# Mutating an antibody Fv against a DUF2203 domain-containing protein

The target is a DUF2203 domain-containing protein: MAKSDNDTPDRIFTLAEANELLPQLNQRFAAVRRAKTVIASTKEEVSKASAQAASGGGSPVGALYIRALHEISGSLQAVHELGVVIKDVDLGLCDFPYKLEGRVVYLCWKFGEDEIRWWHETSCGYKDRHPLDESSR

The starting Fv, numbered sequentially along each chain: VH: EVQLVQSGAEVKKPGASVKVSCKASGYPVKYFKIHWVRQAPGQGLEWIGGIRPQEDETVYRRKFQGRVTMTADTSTSTVYMELSSLRSEDTAVYYCARIRHQLQRAVWGQGTLVTVSS VL: DVQVTQSPSSLSASVGDRVTITCRSSQSLLNSNGKNRLSWYLHKPGKAPQLLIYEASTLASGVPDRFSGSGSGTDFTLTISSLQPEDFATYYCMQYYSSVWTFGQGTKVEIK

This is the structural model for those sequences.
């Protein structure tokens, strides 16, 4: 029952509090994915412009690329401010510190799941997650 | 914008108590820990303790156990630290802080000078 | 309580010098997720402390890259690669592995 270390998370969630954040999390990860599409579609043009920077060249898509980077950074920062732990940006994998039977575990959610149904130990990850219907133990 | 604003300076006699307030704005104070740190003249930084407001959970450094009480009023977004049985060694600037190491951030109050003298 | 001890207690240096400060913990600060729960702070009289480094080696937002942190377990180092006039201050390590946090005694960096 006791943890192997005394690390204390910034915020401890109830299941209800974590589920209440899902609309915002869905909005934030959708924005991140759109921005990553912009980065992917402009990457070659931006690489060419960077190689020519000393010659005074520029690229109209450079502004789109920079805005996309700022959108990602801003969206991830907003998620972090909530006390949510981001485990994988590409999958939109998030953990929520949660007290289960006197110890801290992680509620586990992946972008695309309609509610939080899983948990795992803080030393483990997505592959080791357990259904919440076991939360009473 | 996250801000922590502390109450004003205090002058106390030995044996008295002091209660310093720390009003938070720009974030939901009840969900996040507030820490208290002091610095006496000519001395280093000293962590006193912290409080999780929603859980009403406190942790104090052993040196202060029994003399310090931290409380929160989430309806006013204010956290308090009360230190009793004051001694001259308790003369210090007292800071509240929201320290979130997992976020690369710390926000500090402006400090409150507490002077304990006869 | 977990103790952290700094060395040296003070040093004198000139602008441009490389400065190294060490911090030793009474127990390992490496958590189960592979993160060292040690931070470095800068403190000047009359100002609130400033976070420089967290998790032993990660720069806090807005901190110049002349600051770096290294080490793991019980032994940690803060390095300033080229000391600037604004870097004359007292530096503290702090462990946050335990629920009870402790600062080192501080290292005062003074102008030579």
């Amino acid at each position: 029952m006791a943890k192997s270390d005394n690390d204390t998370p910034d915020r401890i969630f109830t299941l209800a509090e974590a589920n209440e954040l899902l609309p915002q999390l869905n909005q934030r990860f959708a924005a991140v994915r759109r921005a990553k599409t912009v980065i992917a579609s402009t990457k070659e043009e931006v690489s060419k412009a960077s190689a020519q920077a000393a010659s005074g060249g520029g690229s109209p898509v450079g502004a789109l690329y920079i805005r996309a980077l700022h959108e990602i950074s801003g969206s991830l920062q907003a998620v972090h401010e909530l006390g949510v732990v981001i485990k994988d940006v590409d999958l939109g994998l998030c953990d929520f510190p949660y007290k289960l039977e006197g110890r801290v575990v992680y509620l586990c959610w992946k972008f695309g799941e309609d509610e939080i149904r899983w948990w795992h130990e803080t030393s483990c990850g997505y592959k080791d997650r357990h259904p919440l219907d076991e939360s009473s133990r | 914008e996250v801000q922590l604003v502390q109450s004003g300076a205090e002058v106390k006699k030995p044996g008295a108590s002091v209660k310093v307030s720390c009003k938070a704005s720009g974030y939901p104070v009840k969900y996040f820990k507030i820490h208290w740190v002091r610095q006496a003249p000519g001395q280093g930084l000293e962590w006193i303790g912290g409080i999780r407001p929603q859980e009403d959970e406190t942790v104090y450094r052993r040196k202060f156990q029994g003399r310090v009480t931290m409380t929160a009023d989430t309806s006013t977004s204010t956290v308090y630290m009360e230190l009793s049985s004051l001694r001259s060694e308790d003369t210090a600037v007292y800071y509240c802080a929201r320290i979130r190491h997992q976020l690369q951030r710390a926000v500090w109050g402006q400090g409150t000078l507490v002077t304990v003298s006869s | 309580d977990v103790q952290v001890t700094q060395s040296p207690s003070s040093l004198s240096a000139s602008v441009g010098d490389r400065v190294t400060i060490t911090c030793r913990s009474s127990q390992s600060l490496l958590n189960s997720n592979g993160k060292n729960r040690l931070s470095w702070y800068l403190h000047k009289p009359g100002k609130a402390p400033q976070l420089l480094i967290y998790e032993a080696s990660t720069l806090a937002s807005g901190v110049p890259d002349r600051f770096s942190g290294s080490g793991s377990g019980t032994d940690f180092t803060l390095t300033i690669s080229s000391l600037q006039p604004e870097d004359f201050a007292t530096y503290y390590c702090m462990q946050y592995y335990s629920s009870v946090w402790t600062f080192g005694q501080g290292t005062k960096v003074e102008i030579k």

All structures, and every verdict on whether a mutation helps, hurts or spares binding, are computed rather than measured.

## Variant 1: VH R105H

Carrying VH R105H, the complex is predicted to be about as stable as the starting design, which remains the running best. Arg105 in CDR-H3 only grazes target Gln77 and Glu81, and histidine makes no lasting contact. Such a marginal interaction is apparently cheap to give up.

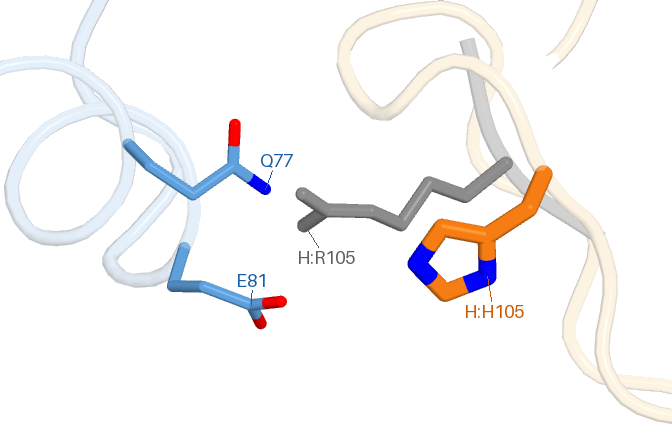
VH R105H beside target Gln77 and Glu81, with the old side chain gray, the new one orange and target residues blue. Here and below, any dashes link polar atoms that lie close in one sampled model; the text counts only contacts that most of the models share.

## Variant 2: VH R98K

Per the model, VH R98K probably lowers affinity sharply, and it is dropped. Arg98 in CDR-H3 forms a salt bridge with target Glu81, while the lysine variant cannot be placed reliably on the target. Lysine keeps the positive charge, so the reach or hydrogen-bonding geometry of arginine's guanidinium group may be what matters.

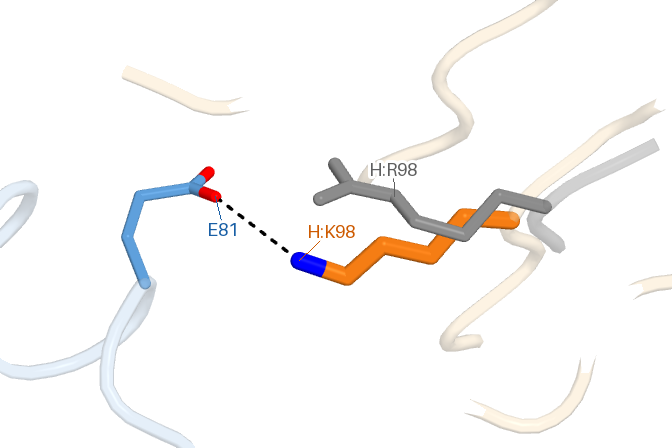
VH R98K with target Glu81.

## Variant 3: VL S98N

If VL S98N were made, predicted binding would be essentially untouched, so the running best stands. Serine and asparagine at this CDR-L3 position both just brush target Asn6. Either small polar side chain could form hydrogen bonds, but neither finds a steady partner on the target.

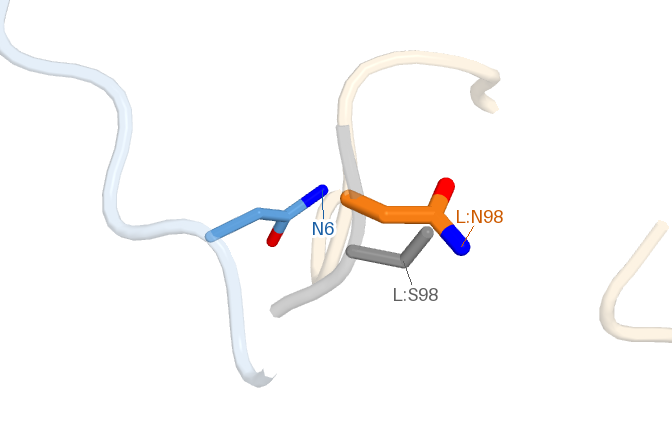
VL S98N with target Asn6.

## Variant 4: VH I99L, VH Q102M and VL S32G

With VH I99L, VH Q102M and VL S32G, the modelled complex appears less stable than the running best, and none is kept. VH Ile99 and Gln102 in CDR-H3 lightly touch target Asp10, and VL Ser32 in CDR-L1 skims target Asp5. The mutant has no dependable pose.

Those faint contacts hardly explain the loss. Altered loop shape or extra flexibility from glycine could contribute, but no single mutation can be blamed.

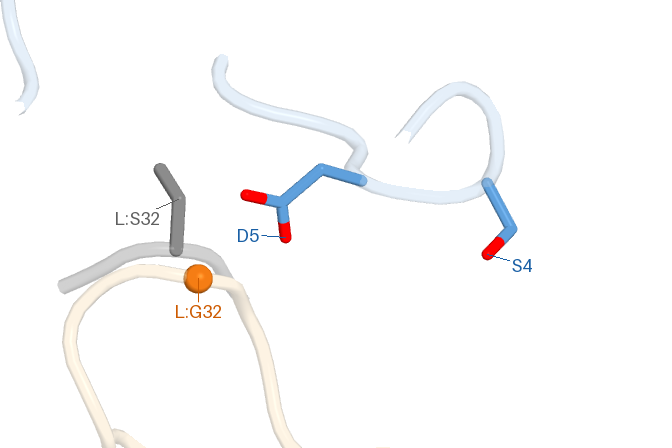
VL S32G with target Ser4 and Asp5.

## Variant 5: VH R98N

The model suggests that VH R98N lowers affinity, so Arg98 stays. The short, neutral asparagine loses the salt bridge to target Glu81 and finds no replacement. New packing of VL Gln27 against target Met1, and of VL Asn31 against target Asn6, seems not to compensate. Both asparagine and lysine fall short, which points to a need for arginine itself.

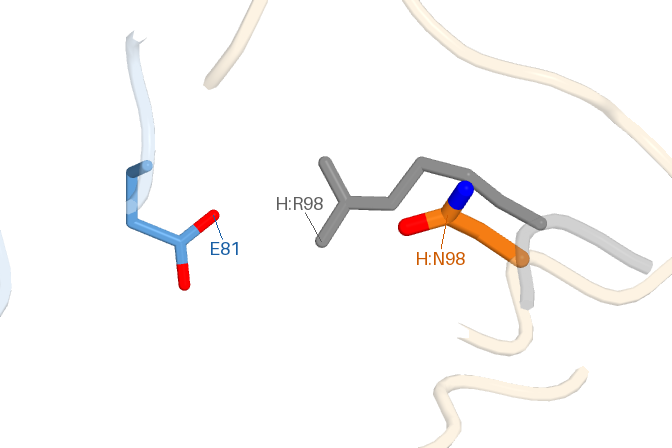
VH R98N with target Glu81.

## Variant 6: VL N33K

Making VL N33K is expected to improve binding, and this variant becomes the running best. Asn33 in CDR-L1 has only glancing contact with target Thr122 and Ser123, whereas lysine hydrogen-bonds to the backbone of target Asn6. Its length probably helps it reach, and its charge should suit a segment containing target Asp5 and Asp7.

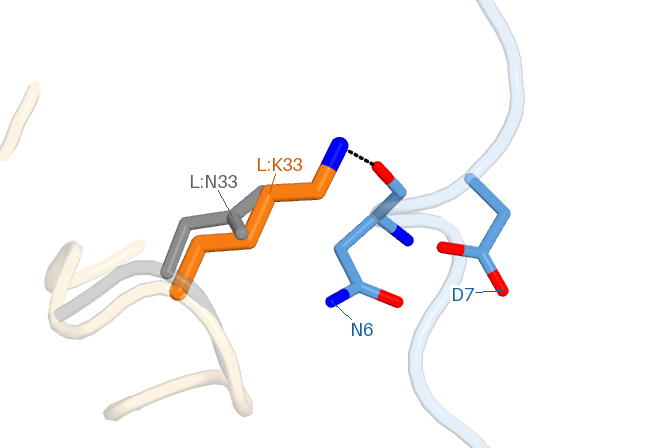
VL N33K near target Asn6 and Asp7, with the old binder laid onto the new pose.

## Variant 7: VH L103Y

Carrying VH L103Y, the computed complex appears about as stable as the running best, so leucine stays. Leu103 in CDR-H3 rests against target His80 and Glu81, while tyrosine rests against His80 alone. An aromatic ring is a reasonable partner for histidine and may offset the lost contact.

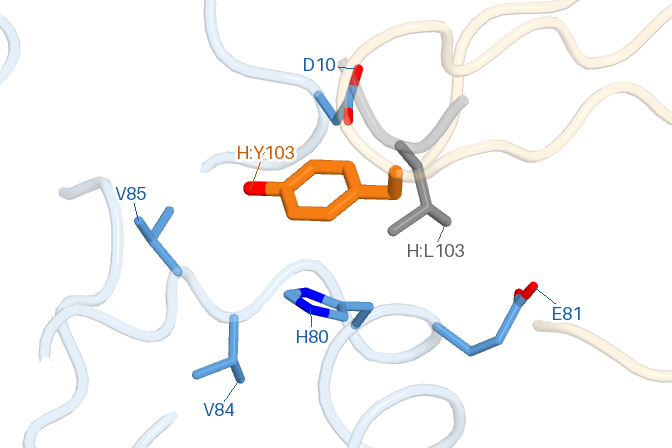
VH L103Y with target Asp10, His80, Glu81, Val84 and Val85.

## Variant 8: VH F32P, VH R100K and VL Y97I

Per the model, combining VH F32P, VH R100K and VL Y97I probably cuts affinity severely, and the set is discarded. VH Phe32 lies against target Asp10, Arg11, Leu82 and Gly83. VH Arg100 forms salt bridges with target Asp10 and Glu81 and hydrogen-bonds to the backbone of His80 and Glu81. VL Tyr97 covers target Lys3 and Ser4 and pairs backbone to backbone with Asp5.

The mutant yields no trustworthy pose. Removing two aromatic rings and a well-connected guanidinium plausibly dismantles much of the interface, though the individual costs cannot be separated.

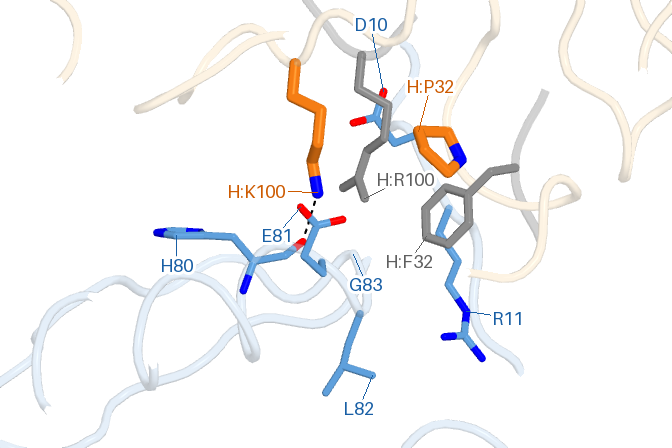
VH R100K and F32P with target Asp10, Arg11, His80, Glu81, Leu82 and Gly83.

## Variant 9: VH Q54S

If VH Q54S were made, modelled binding would hardly change, and the running best is retained. Gln54 in CDR-H2 only just reaches target Glu17 in the running best, and the shorter serine has no persistent contact. VL Gln27 also loses its packing against target Ala2, and VL Tyr97 its backbone bond to target Asp5, at no evident cost.

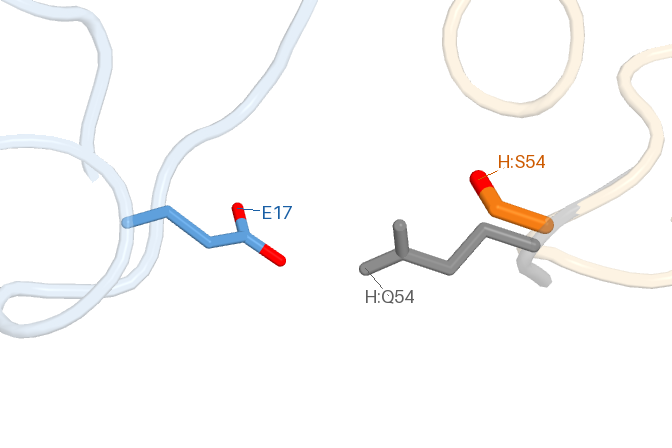
VH Q54S with target Glu17.

## Variant 10: VH Y31S, F32R and Q54N

With VH Y31S, F32R and Q54N, the complex is predicted to be far less stable than the running best, so none carries forward. In CDR-H1, Tyr31 leans on target Arg11 and Glu17, and Phe32 spans target Asp10, Arg11, Leu82 and Gly83. VH Gln54 merely grazes target Glu17. The mutant's placement is too uncertain to read contacts from.

Since VH position 54 tolerates serine, the lost rings are the likelier cause, perhaps along with repulsion between the new arginine and target Arg11. This variant isolates neither effect.

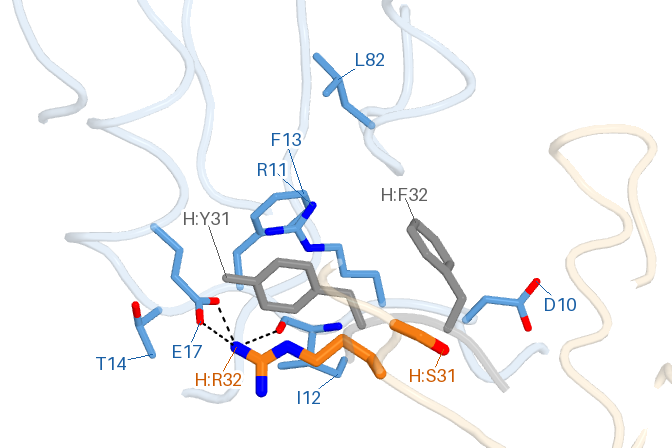
VH F32R and Y31S with target Asp10 through Thr14, Glu17 and Leu82.

## Variant 11: VL Y97V

According to the model, VL Y97V probably lowers affinity, and tyrosine is kept. Tyr97 in CDR-L3 packs against target Lys3 and Ser4 and shares a backbone hydrogen bond with Asp5. Valine only skims target Asn6 and Asp7, the pose shifts, and VL Gln27 loses its hold on target Ala2. The broad ring may position the target's N-terminal segment in a way that a small branched side chain cannot.

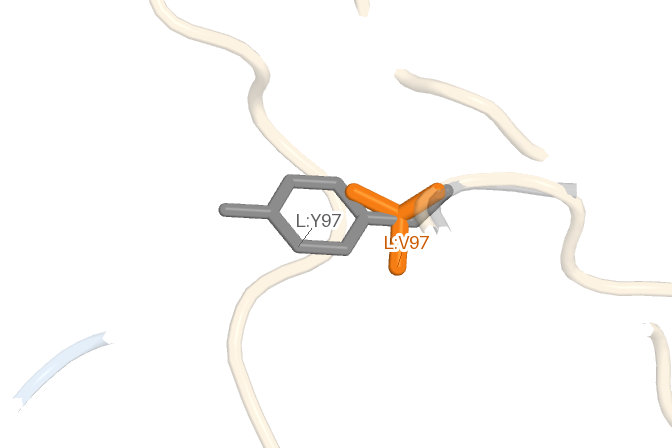
VL Y97V, with the old binder laid onto the new pose.

## Variant 12: VH E55I, L103Y and R105S

Making VH E55I, L103Y and R105S together is predicted to improve binding, and all three join VL N33K in the running best. VH position 55 has no steady target contact before or after. VH Tyr103 again keeps the packing against target His80 and gives up Glu81. VH Arg105, which in the preceding best packs against target Gln77 and forms a salt bridge with Glu81, becomes a serine that scarcely reaches Glu81.

Elsewhere, VH Arg52 gains packing against target Thr8, and VH Gln54 a hydrogen bond to the backbone of target Ile12. VH Tyr31 leaves target Glu17, VH Phe32 leaves target Arg11, and VH Arg100 loses its bond to the backbone of target Glu81. L103Y alone is neutral, so the gain presumably involves the other mutations or the combination.

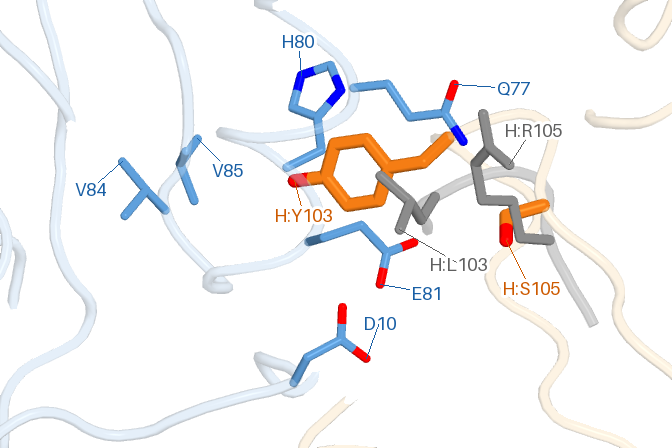
VH L103Y and R105S with target Asp10, Gln77, His80, Glu81, Val84 and Val85.

## Variant 13: VH K33V

Carrying VH K33V, the modelled complex appears much less stable than the running best, and the mutation is rejected. Neither lysine nor valine at this CDR-H1 position holds a target contact. Yet VH Arg100 loses its salt bridge to target Glu81, and VL Gln27 lets go of target Ala2. The lysine may act indirectly, by supporting loop conformation or adding positive charge near an acidic surface.

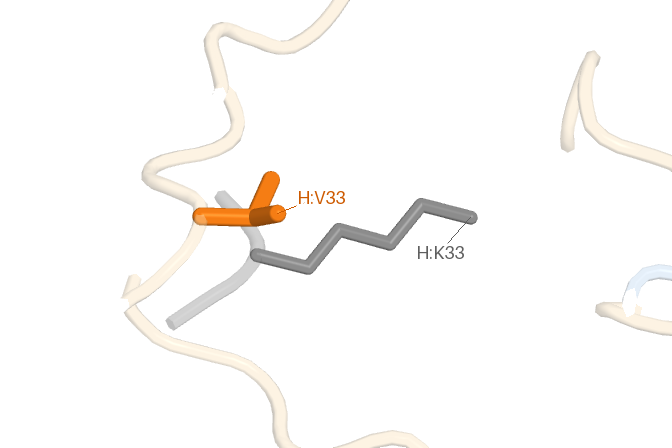
Close-up of VH K33V.

## Variant 14: VH Y103R

Per the model, VH Y103R probably lowers affinity greatly, so Tyr103 remains. Arginine packs against target His80, as tyrosine does. VH Tyr31 and Phe32 regain target Glu17 and Arg11 respectively, while VH Arg52 loses target Thr8. These contacts do not explain so large a drop. With leucine and tyrosine both tolerated, the site may prefer an uncharged, largely hydrophobic side chain.

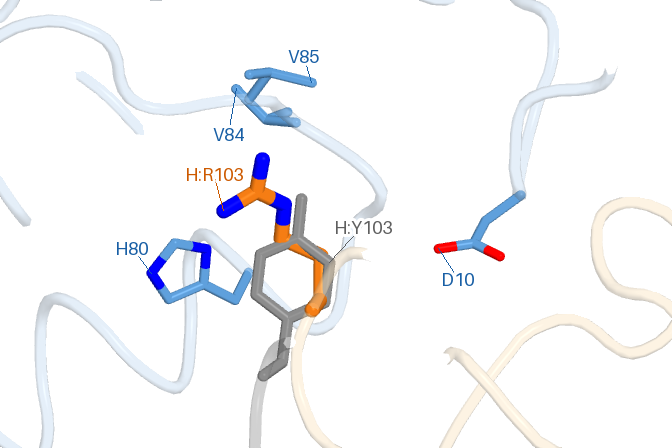
VH Y103R with target Asp10, His80, Val84 and Val85.

## Variant 15: VL K33Y

If VL K33Y were made, predicted binding would be badly compromised, so lysine stays. In the running best, VL Lys33 forms a salt bridge with target Asp7, whereas tyrosine only brushes target Asp7 and Thr122. Lysine outperforms both asparagine and tyrosine, suggesting that a flexible positive side chain suits this acidic loop.

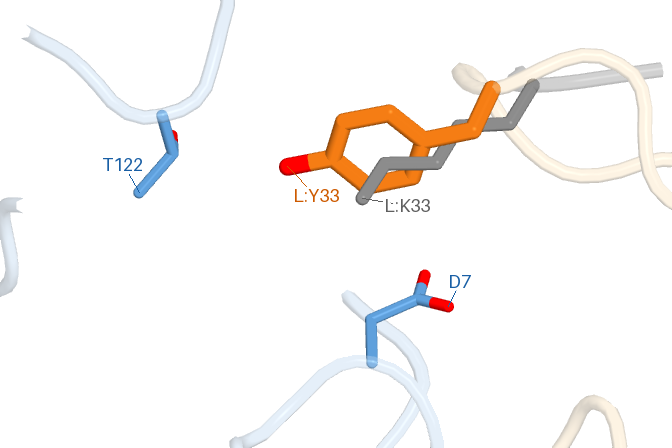
VL K33Y with target Asp7 and Thr122.

## Variant 16: VH P28N

With VH P28N, the computed complex appears more stable than the running best, and the mutation is kept. Neither proline nor asparagine at this CDR-H1 position steadily touches the target. Nearby VH Phe32 gains packing against target Glu81, while VH Arg52 loses target Thr8. Removing proline's backbone constraint may let the loop settle differently, though the contacts do not establish this.

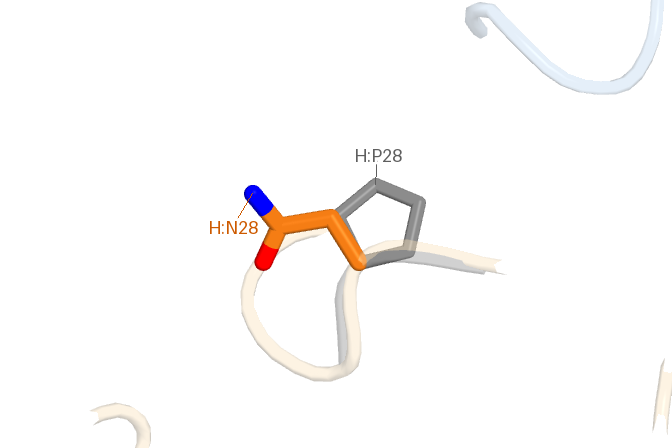
Close-up of VH P28N.

## The design with VH P28N, E55I, L103Y, R105S and VL N33K

Variant 16 is the overall best, with a confidently modelled interface and far better predicted binding than the start.

Its sequence: VH: EVQLVQSGAEVKKPGASVKVSCKASGYNVKYFKIHWVRQAPGQGLEWIGGIRPQIDETVYRRKFQGRVTMTADTSTSTVYMELSSLRSEDTAVYYCARIRHQYQSAVWGQGTLVTVSS VL: DVQVTQSPSSLSASVGDRVTITCRSSQSLLNSKGKNRLSWYLHKPGKAPQLLIYEASTLASGVPDRFSGSGSGTDFTLTISSLQPEDFATYYCMQYYSSVWTFGQGTKVEIK

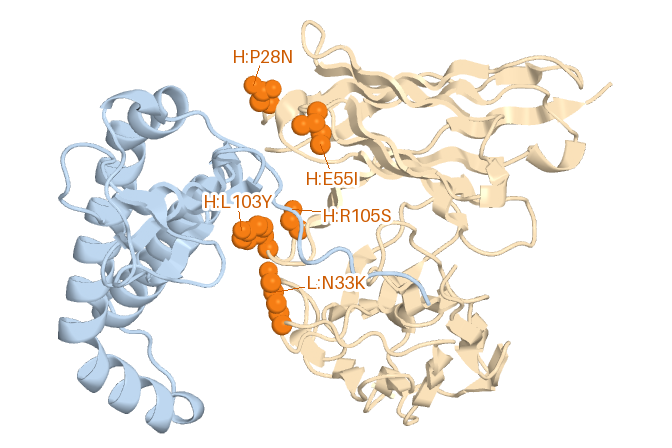
The whole final complex, with the target pale blue, the binder pale orange and side chains that differ from the start as orange spheres.

## What this target wants from a binder

The predictions favor positive side chains placed against the target's acidic residues. VH Arg98 pairs with target Glu81, VH Arg100 links target Asp10 and Glu81, and VL Lys33 and Arg37 share target Asp7.

Around these salt bridges, they favor aromatic packing: VH Tyr31 on target Arg11, VH Phe32 on target Asp10, Glu81 and Gly83, and VL Tyr97 on target Lys3 and Ser4. VH position 103 accepts tyrosine or leucine against target His80. Polar side chains also grip the target's exposed backbone, with VH Arg52 at Pro9 and Asp10, VH Gln54 at Ile12 and VL Gln27 at Ala2.

The predictions argue against replacing VH Arg98, even with lysine, putting arginine at VH position 103, or stripping out the interface rings. They also favor keeping Lys33 in both chains, although only the VL residue steadily contacts the target. There is more room for change at VH positions 28, 54 and 105 and VL position 98, and possibly at VH position 55, which is varied only in combination.